# Nanobody design against a Runella ATP-binding cassette protein

The target is an ATP-binding cassette domain-containing protein from Runella.

Target sequence: MEPITILEIDSVELSFDERKILQSVYLKIPRYQITSILGRNGCGKSSLLQIVFGTMRATNKSVRVNGRYVESLYRQRNVARYLPQHPLTPSSMKVKDALAWYGVNLNEAKYNKLPTLISQRMGELSGGERRFIEALMVLLSPVPFVLLDEPFTNLAPIYVEVLKQHIVEQKQNKGVLITDHLYREVLDIADQNYLIQNGTTYLLTNPRQELVDRGYLPG

Starting nanobody, numbered sequentially along the chain: QVQLQESGGGLVQPGGSLRLSCAASGLVSSINAMGWFRQAPGKEREFVAMILLKIGYTDYADSVKGRFTISRDNGKNTVYLQMDSLKPEDTAVYYCAASVSDYQEFRDEDVYDSWGQGTQVTVSS

The two are predicted to dock like this:
Amino acid sequence: MEPITILEIDSVELSFDERKILQSVYLKIPRYQITSILGRNGCGKSSLLQIVFGTMRATNKSVRVNGRYVESLYRQRNVARYLPQHPLTPSSMKVKDALAWYGVNLNEAKYNKLPTLISQRMGELSGGERRFIEALMVLLSPVPFVLLDEPFTNLAPIYVEVLKQHIVEQKQNKGVLITDHLYREVLDIADQNYLIQNGTTYLLTNPRQELVDRGYLPG
Amino acid sequence: QVQLQESGGGLVQPGGSLRLSCAASGLVSSINAMGWFRQAPGKEREFVAMILLKIGYTDYADSVKGRFTISRDNGKNTVYLQMDSLKPEDTAVYYCAASVSDYQEFRDEDVYDSWGQGTQVTVSS
């Protein structure tokens, strides 16, 4: 069995009525790298992740794992996990059960409050803490790719820093595709950066300067 | 691929019990969740119960909570639905379903990849 090393997205098109949201999107997500998708709210970042994962229909798409076309990534056993913006787990599920469900090795979860939380139910956590635990659940899964939809948004700064450290550590095991509008947090850790603008993707070669030039960051 | 075969349906009086079985075969190690759905004549298929096979987590539709129990048989890849205190409203074709996906709302039938052919449950006086 050949090791899985690359996830490729090509020719993504999405239209609602007469409005084109995505036009000919192209991305490569190598394993062992952190790849980002940057852009303003409403530019199609979440829709793109859903299309890549297969939970949203596109007008057109090509998603390939090691060059082989897949129609729905979520139906490929143990290839990818996805963190959506909405709660991932039932509120009644215990934290320990959620982590076990995704096959998380607890030794990799370096969060000092975790032992006090594992017997609690997901719905008993604060919204920020629940979000953080769900992000770890996806990130620490034993799969070659993880897709993270705005994992830093609405997290307290301490959770953002802990999560960034886990993402950097996990790239030795997997490819990480991340989208967020907290540009500085993403730029701190990403190896490759794409920008969605006007429905298409641009690979940024000098991302901080290009984001300044395009008006996404102050100079 | 996964094949599912239901059994245990039949005719029962109100207040009675039935136990449905669903035997899975094929690539059974790939199954993440199994569930039961039901469809009465002229109605949409609706969620009844589900179980996550790895950890034993269960969920039920409100209409059956406290009366139905989903369980699993370790090592045989069989899931059971114990149906107690049956009502005429429980009359339907019951379908077993399995999902290989590890990301889902498991009450949503679109999550399930494999389906049995169904078994009839009739609750009548």

All structures and binding outcomes here are computational estimates, and none has been measured.

## CDR2, CDR3 and the target's aromatic residues

The first design combines L52M/Y103F and ranks lower than the starting nanobody, which remains the current lead. In that lead, CDR2 residue L52 rests against target W101, and CDR3 residue Y103 lies on target F53 and T55. Both substitutions are conservative, yet the variant cannot be placed reliably on the target, and neither can be singled out as the cause.

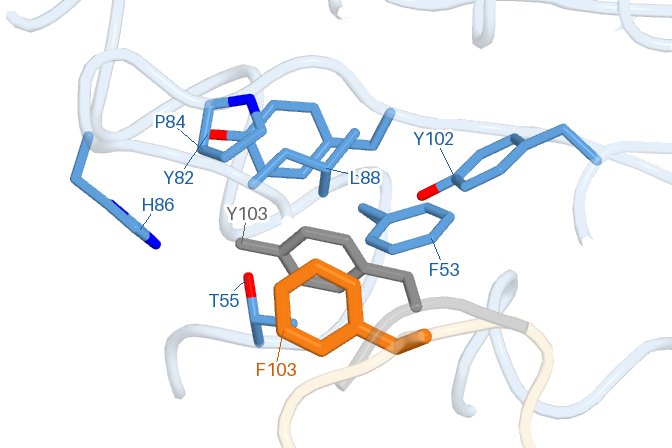
Position 103 in the Y103F substitution, near target F53, T55 and Y82, with the old side chain in gray, the new one in orange and target residues in blue. Dashes in these pictures mark polar contacts in a single prediction; the text follows the consensus of the predictions, so the two can differ.

F106E, in CDR3, is predicted to weaken binding and is set aside. The phenylalanine sits against target W101, while the glutamate variant has no dependable binding mode. A carboxylate is probably a poor replacement for a ring covering part of a tryptophan.

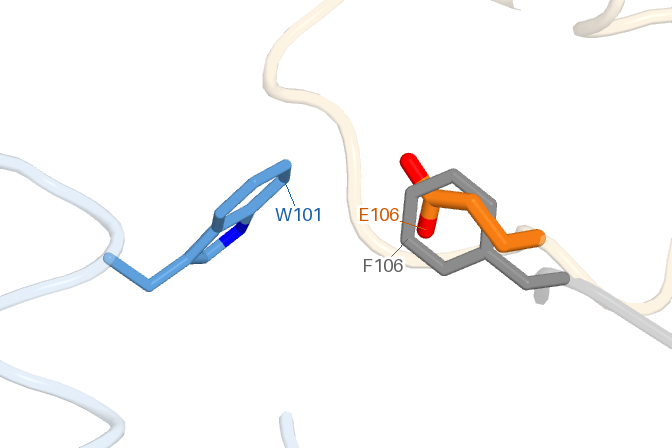
The F106E substitution beside target W101.

With Q104F, also in CDR3, the modelled interface improves. The glutamine makes no consistent contact, whereas the phenylalanine reaches the target's L88, T89, P90 and M93 in a loop and its helical W101 and Y102. Binder N32 trades its hydrogen bond to target W101 for packing, and binder K54 loses its bond to the backbone of target A100. Burying a ring in this largely nonpolar pocket appears to outweigh those losses, and the design becomes the current lead.

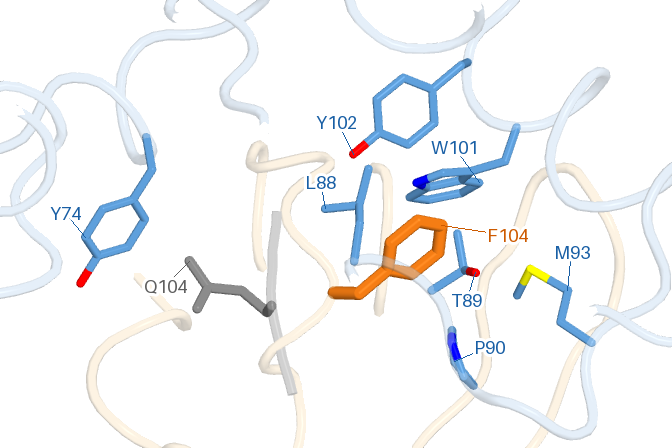
The Q104F substitution among target L88, T89, P90, M93, W101 and Y102.

D102I is computed to be unfavorable on this lead and is not kept. The CDR3 aspartate forms a salt bridge with R81, on a target strand. Isoleucine still touches target R81 and W101 and adds contact with target Y102, but it cannot pair with the charge. In these surroundings, the extra packing apparently does not repay the lost bridge.

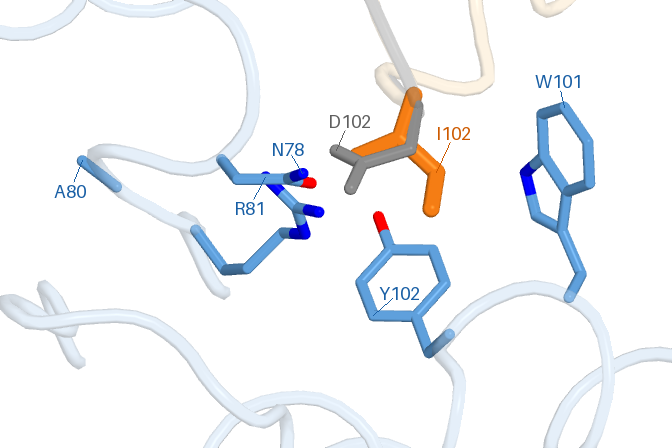
The D102I substitution near target R81, W101 and Y102.

## The surfaces around target R75, R77 and W101

S30D leaves the ranking essentially unchanged, so the lead keeps its serine. This CDR1 residue already touches target R77, and aspartate adds a salt bridge to it. An exposed ion pair often gains little over the same charges in water, which may explain the lack of benefit.

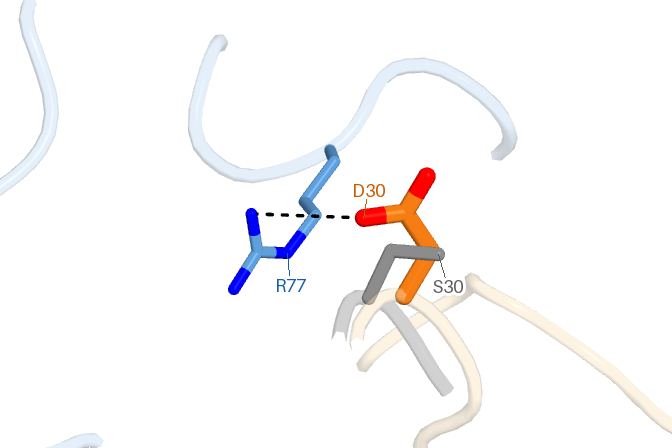
The S30D substitution next to target R77.

When L52W is introduced, the modelled interface deteriorates sharply. The contact between the binder's leucine and target W101 gives way to a complex with no well-defined arrangement. An indole may simply be too large for this CDR2 position, and L52 stays.

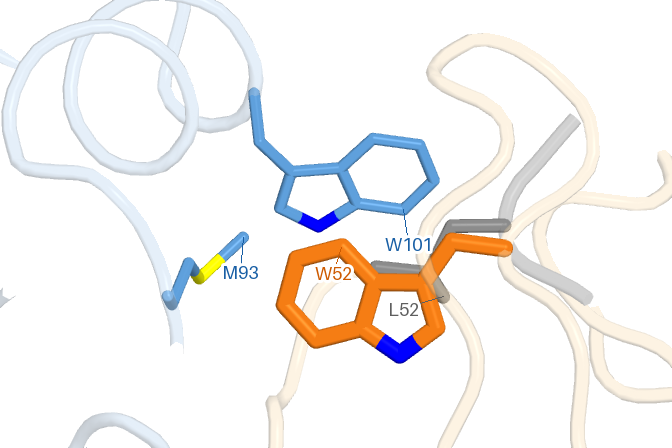
The L52W substitution near target M93 and W101.

S101K ranks far below the current lead. The CDR3 serine lies against target Y74 and hydrogen bonds to its backbone, but the lysine variant yields no trustworthy model of the complex. A long, positive side chain could crowd this spot or be repelled by nearby target R75.

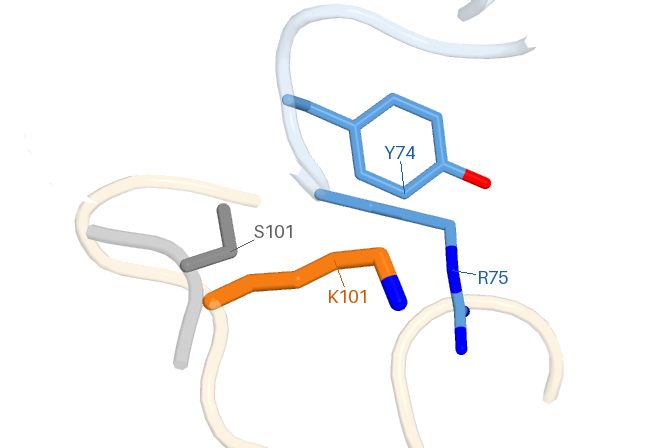
The S101K substitution beside target Y74 and R75.

The CDR3 pair F104H/Y112R is expected to hurt considerably and is dropped. Histidine puts a smaller, more polar ring where F104 fills the nonpolar pocket. Arginine puts a positive charge where Y112 grazes target R75. Either could be responsible, and the predicted placement is too uncertain to reveal new contacts.

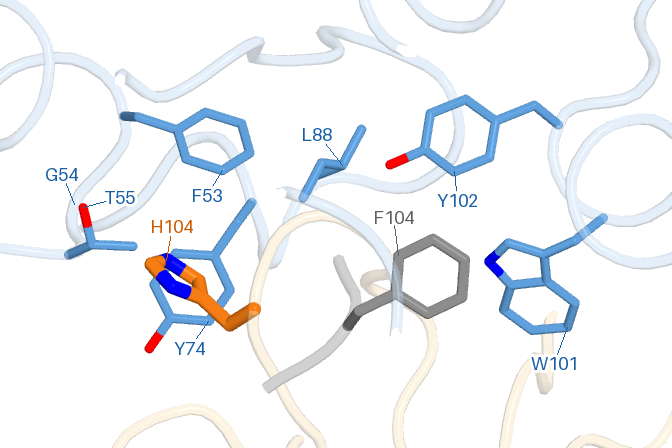
F104H, with the variant laid onto the earlier design's pose, near target Y74, L88, W101 and Y102.

S29T, in CDR1, makes no appreciable difference to predicted binding and is not adopted. Both residues hydrogen bond to target R77 through the binder's backbone, so the added methyl group has little reason to matter.

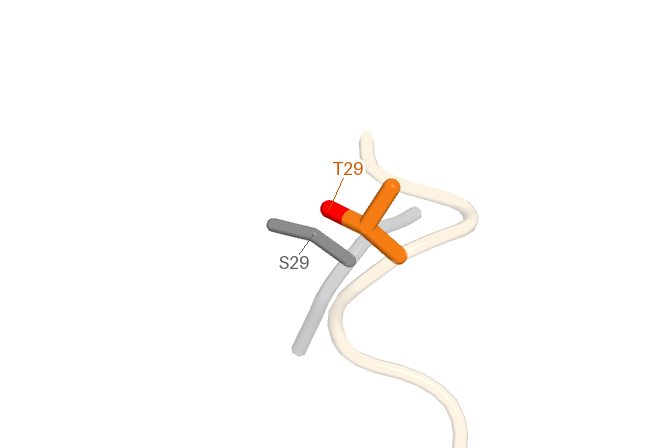
The S29T substitution, with no target residue close enough to be drawn.

Y112D is predicted to weaken binding greatly, and the lead is unchanged. The tyrosine only brushes target R75, and an aspartate might seem a natural partner for that arginine, yet the variant has no reliable position on the target. Interface contacts do not explain so large a loss. The ring may support the shape of CDR3, which would also fit the result for the design containing Y112R.

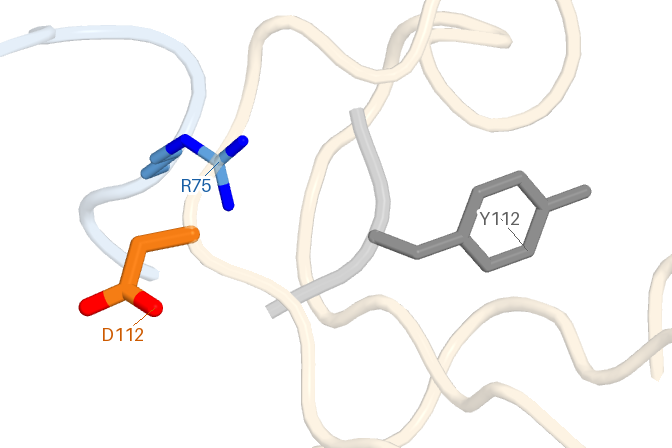
Y112D, with the variant laid onto the earlier design's pose, near target R75.

## CDR1 and the central stretch of CDR3

N32E/Y103I ranks higher and takes over as the current lead. In CDR1, N32 simply touches target W101, whereas E32 hydrogen bonds to it and forms a salt bridge with target R77. In CDR3, isoleucine keeps the tyrosine's contact with target F53 but exchanges target T55 and Y82 for Y74.

Nearby, binder F104 now also reaches target M137, and the backbone hydrogen bond of binder D102 moves from target W101 to Y102. Binder Y57 loses contact with target P90. The new polar contacts and a slight reseating of CDR3 are both plausible sources of the gain, so the credit belongs to the pair.

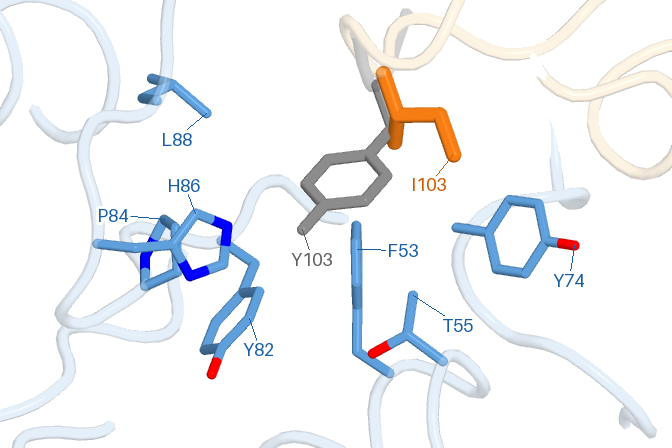
The Y103I substitution near target F53, T55, Y74 and Y82.

F104Y is computed to be unfavorable, and phenylalanine is retained. The tyrosine touches target P87, L88 and W101 but gives up T89, P90, M93, Y102 and M137, while neighboring binder I103 comes away from target F53. The pocket seems to accommodate the added hydroxyl poorly, displacing the ring and disturbing the loop.

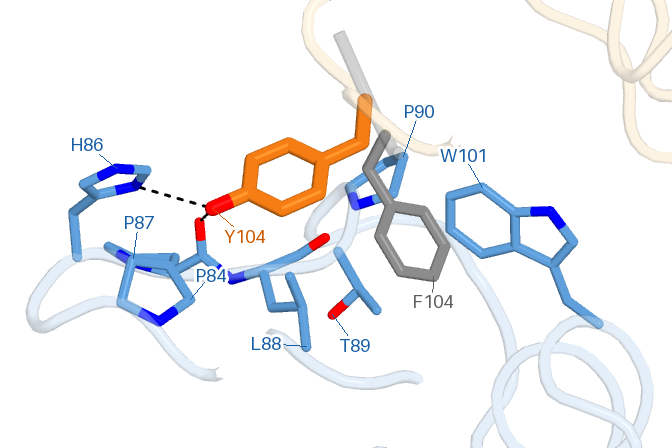
The F104Y substitution near target P87, L88, P90 and W101.

For S101T/I103Y, the ranking falls below that of the lead. Threonine preserves the serine's contact with target Y74 and adds a hydrogen bond to its backbone. The restored tyrosine leaves Y74 and spreads over target F53, T55, Y82, P84 and L88. This broader footprint does not explain the decline, and because the binder's position 101 also changes, the design does not establish that isoleucine alone is preferable at 103.

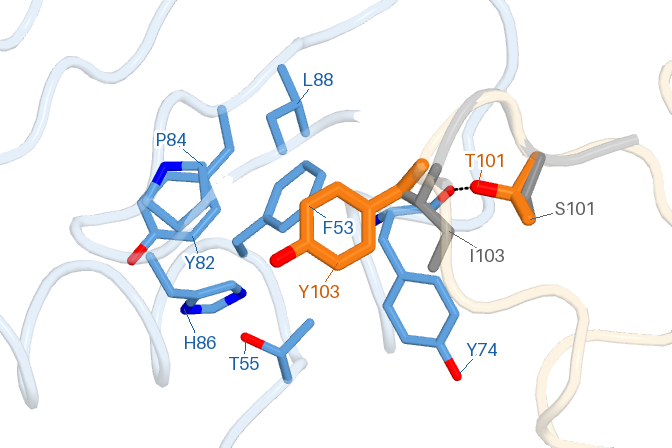
The I103Y/S101T substitutions near target F53, T55, Y74 and Y82.

With F104M/F106Y, the modelled interface deteriorates severely, and neither substitution is carried forward. Methionine retains only target P90 and W101 from the pocket that phenylalanine fills, while Y106 still meets target W101 as F106 does. The contacts point toward position 104, where a flexible chain may not replace a broad ring, although the effect of F106Y is not isolated.

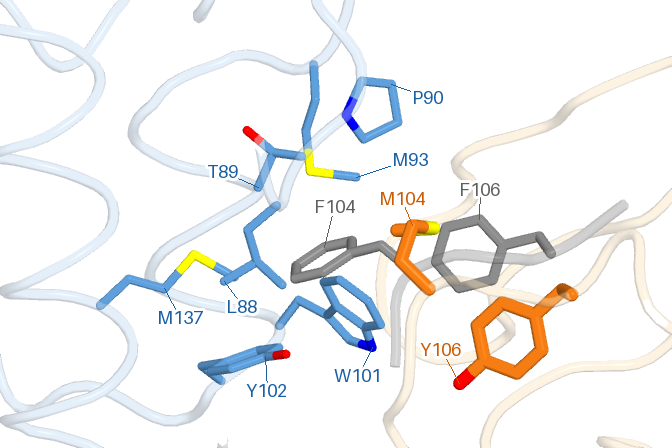
The F104M/F106Y substitutions near target L88, P90, M93, W101 and M137.

D102I, now made on the lead carrying N32E/Y103I, is predicted to strengthen binding and becomes the current lead. As before, isoleucine gives up the salt bridge with target R81 and lies against R81, W101 and Y102. The backbone hydrogen bond to target Y102 also disappears. Binder Y57 regains target P90, while binder S30 and I55 lose contact with target R77 and A100, respectively.

The same substitution ranks lower before N32E/Y103I is present, so its value depends on that background. Perhaps the adjacent I103 seats the loop so that nonpolar contact pays better, or E32 makes a second acidic residue less useful. The contacts, much alike in both cases, do not settle this.

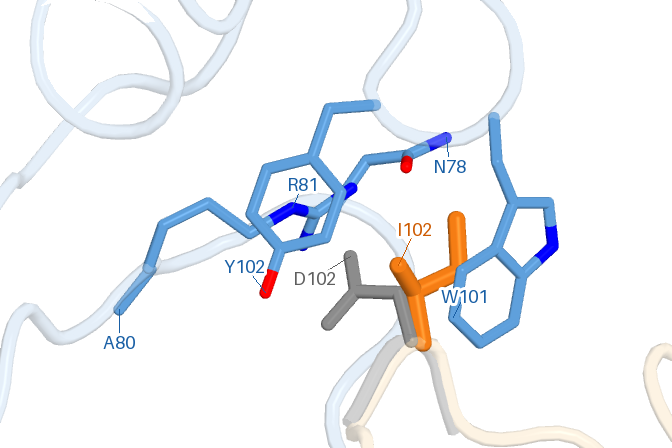
The D102I substitution on the N32E/Y103I background, near target R81, W101 and Y102.

F104P is expected to hurt and is not retained. Of the phenylalanine's partners, proline reaches only target L88, and binder E32 loses its hydrogen bond to target W101. Proline probably leaves much of the pocket empty, and it may also constrain the CDR3 backbone.

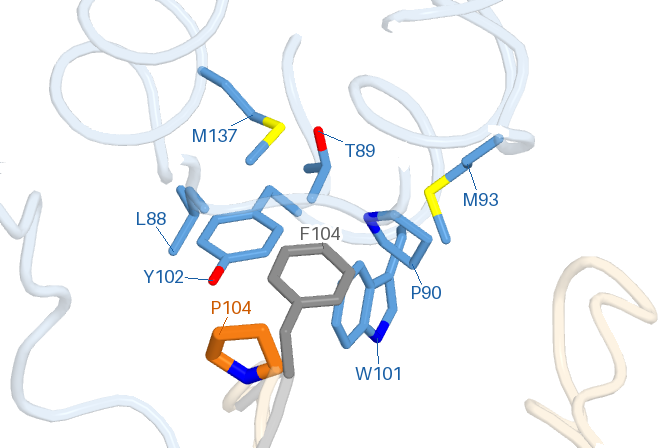
The F104P substitution near target L88, P90, M93 and W101.

I103R/F106V ranks lower than the current lead. Arginine keeps the isoleucine's contact with target Y74 but loses F53, and valine makes no lasting contact where phenylalanine meets target W101. Each substitution removes nonpolar packing, so either or both may account for the result.

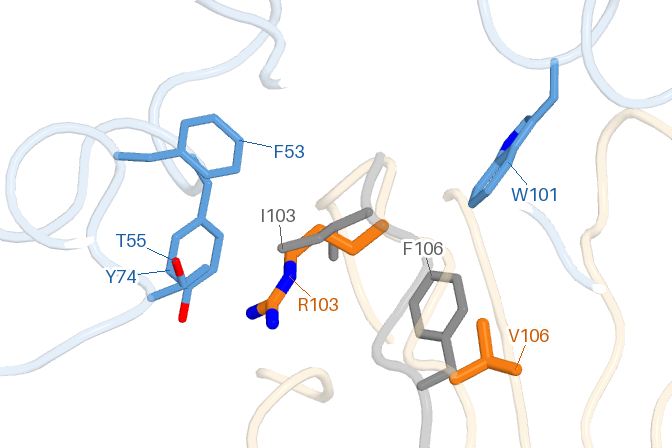
The I103R/F106V substitutions near target F53, Y74 and W101.

## The assembled interface

The best design overall carries N32E/D102I/Y103I/Q104F. It ranks far above the starting nanobody, and its interface is predicted with confidence.

Final sequence: QVQLQESGGGLVQPGGSLRLSCAASGLVSSIEAMGWFRQAPGKEREFVAMILLKIGYTDYADSVKGRFTISRDNGKNTVYLQMDSLKPEDTAVYYCAASVSIIFEFRDEDVYDSWGQGTQVTVSS

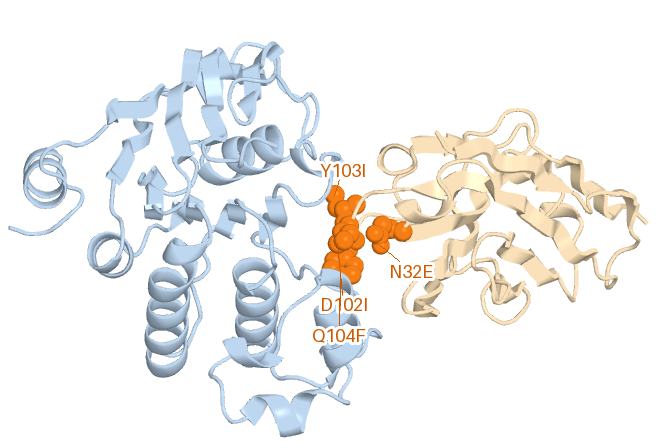
The final complex, with the target in pale blue, the binder in pale orange and the side chains that differ from the start as orange spheres.

The predictions favor a binder that surrounds target W101 with nonpolar side chains and fills the adjoining pocket formed by L88, T89, P90, M93, Y102 and M137. The clearest preference is for phenylalanine at binder position 104. Glutamine, tyrosine and proline each rank lower there, as do paired designs containing histidine or methionine. Binder L52 and F106 also cover the tryptophan, and the models argue against a bulky indole at 52 or a negative charge at 106.

Isoleucines at binder positions 102 and 103 extend this surface toward target R81, F53 and Y74. They are best carried together with binder E32, since I102 is computed to help only alongside that pair of neighbors. E32 keeps its hydrogen bond to target W101 in the final model, though its salt bridge with R77 is no longer evident.

Around this core, binder I55 contacts target D97 and W101, and binder Y57 touches target P90 and M93 and hydrogen bonds to S92. Binder D110 and D113 pair with target R57 and R75, respectively, but these positions are never varied. The predictions favor keeping the binder's small S101 rather than lysine and leaving its Y112 in place despite the slight contact. They give no general reward for adding acids near the target's arginines: S30D is computed to be neutral and Y112D strongly unfavorable.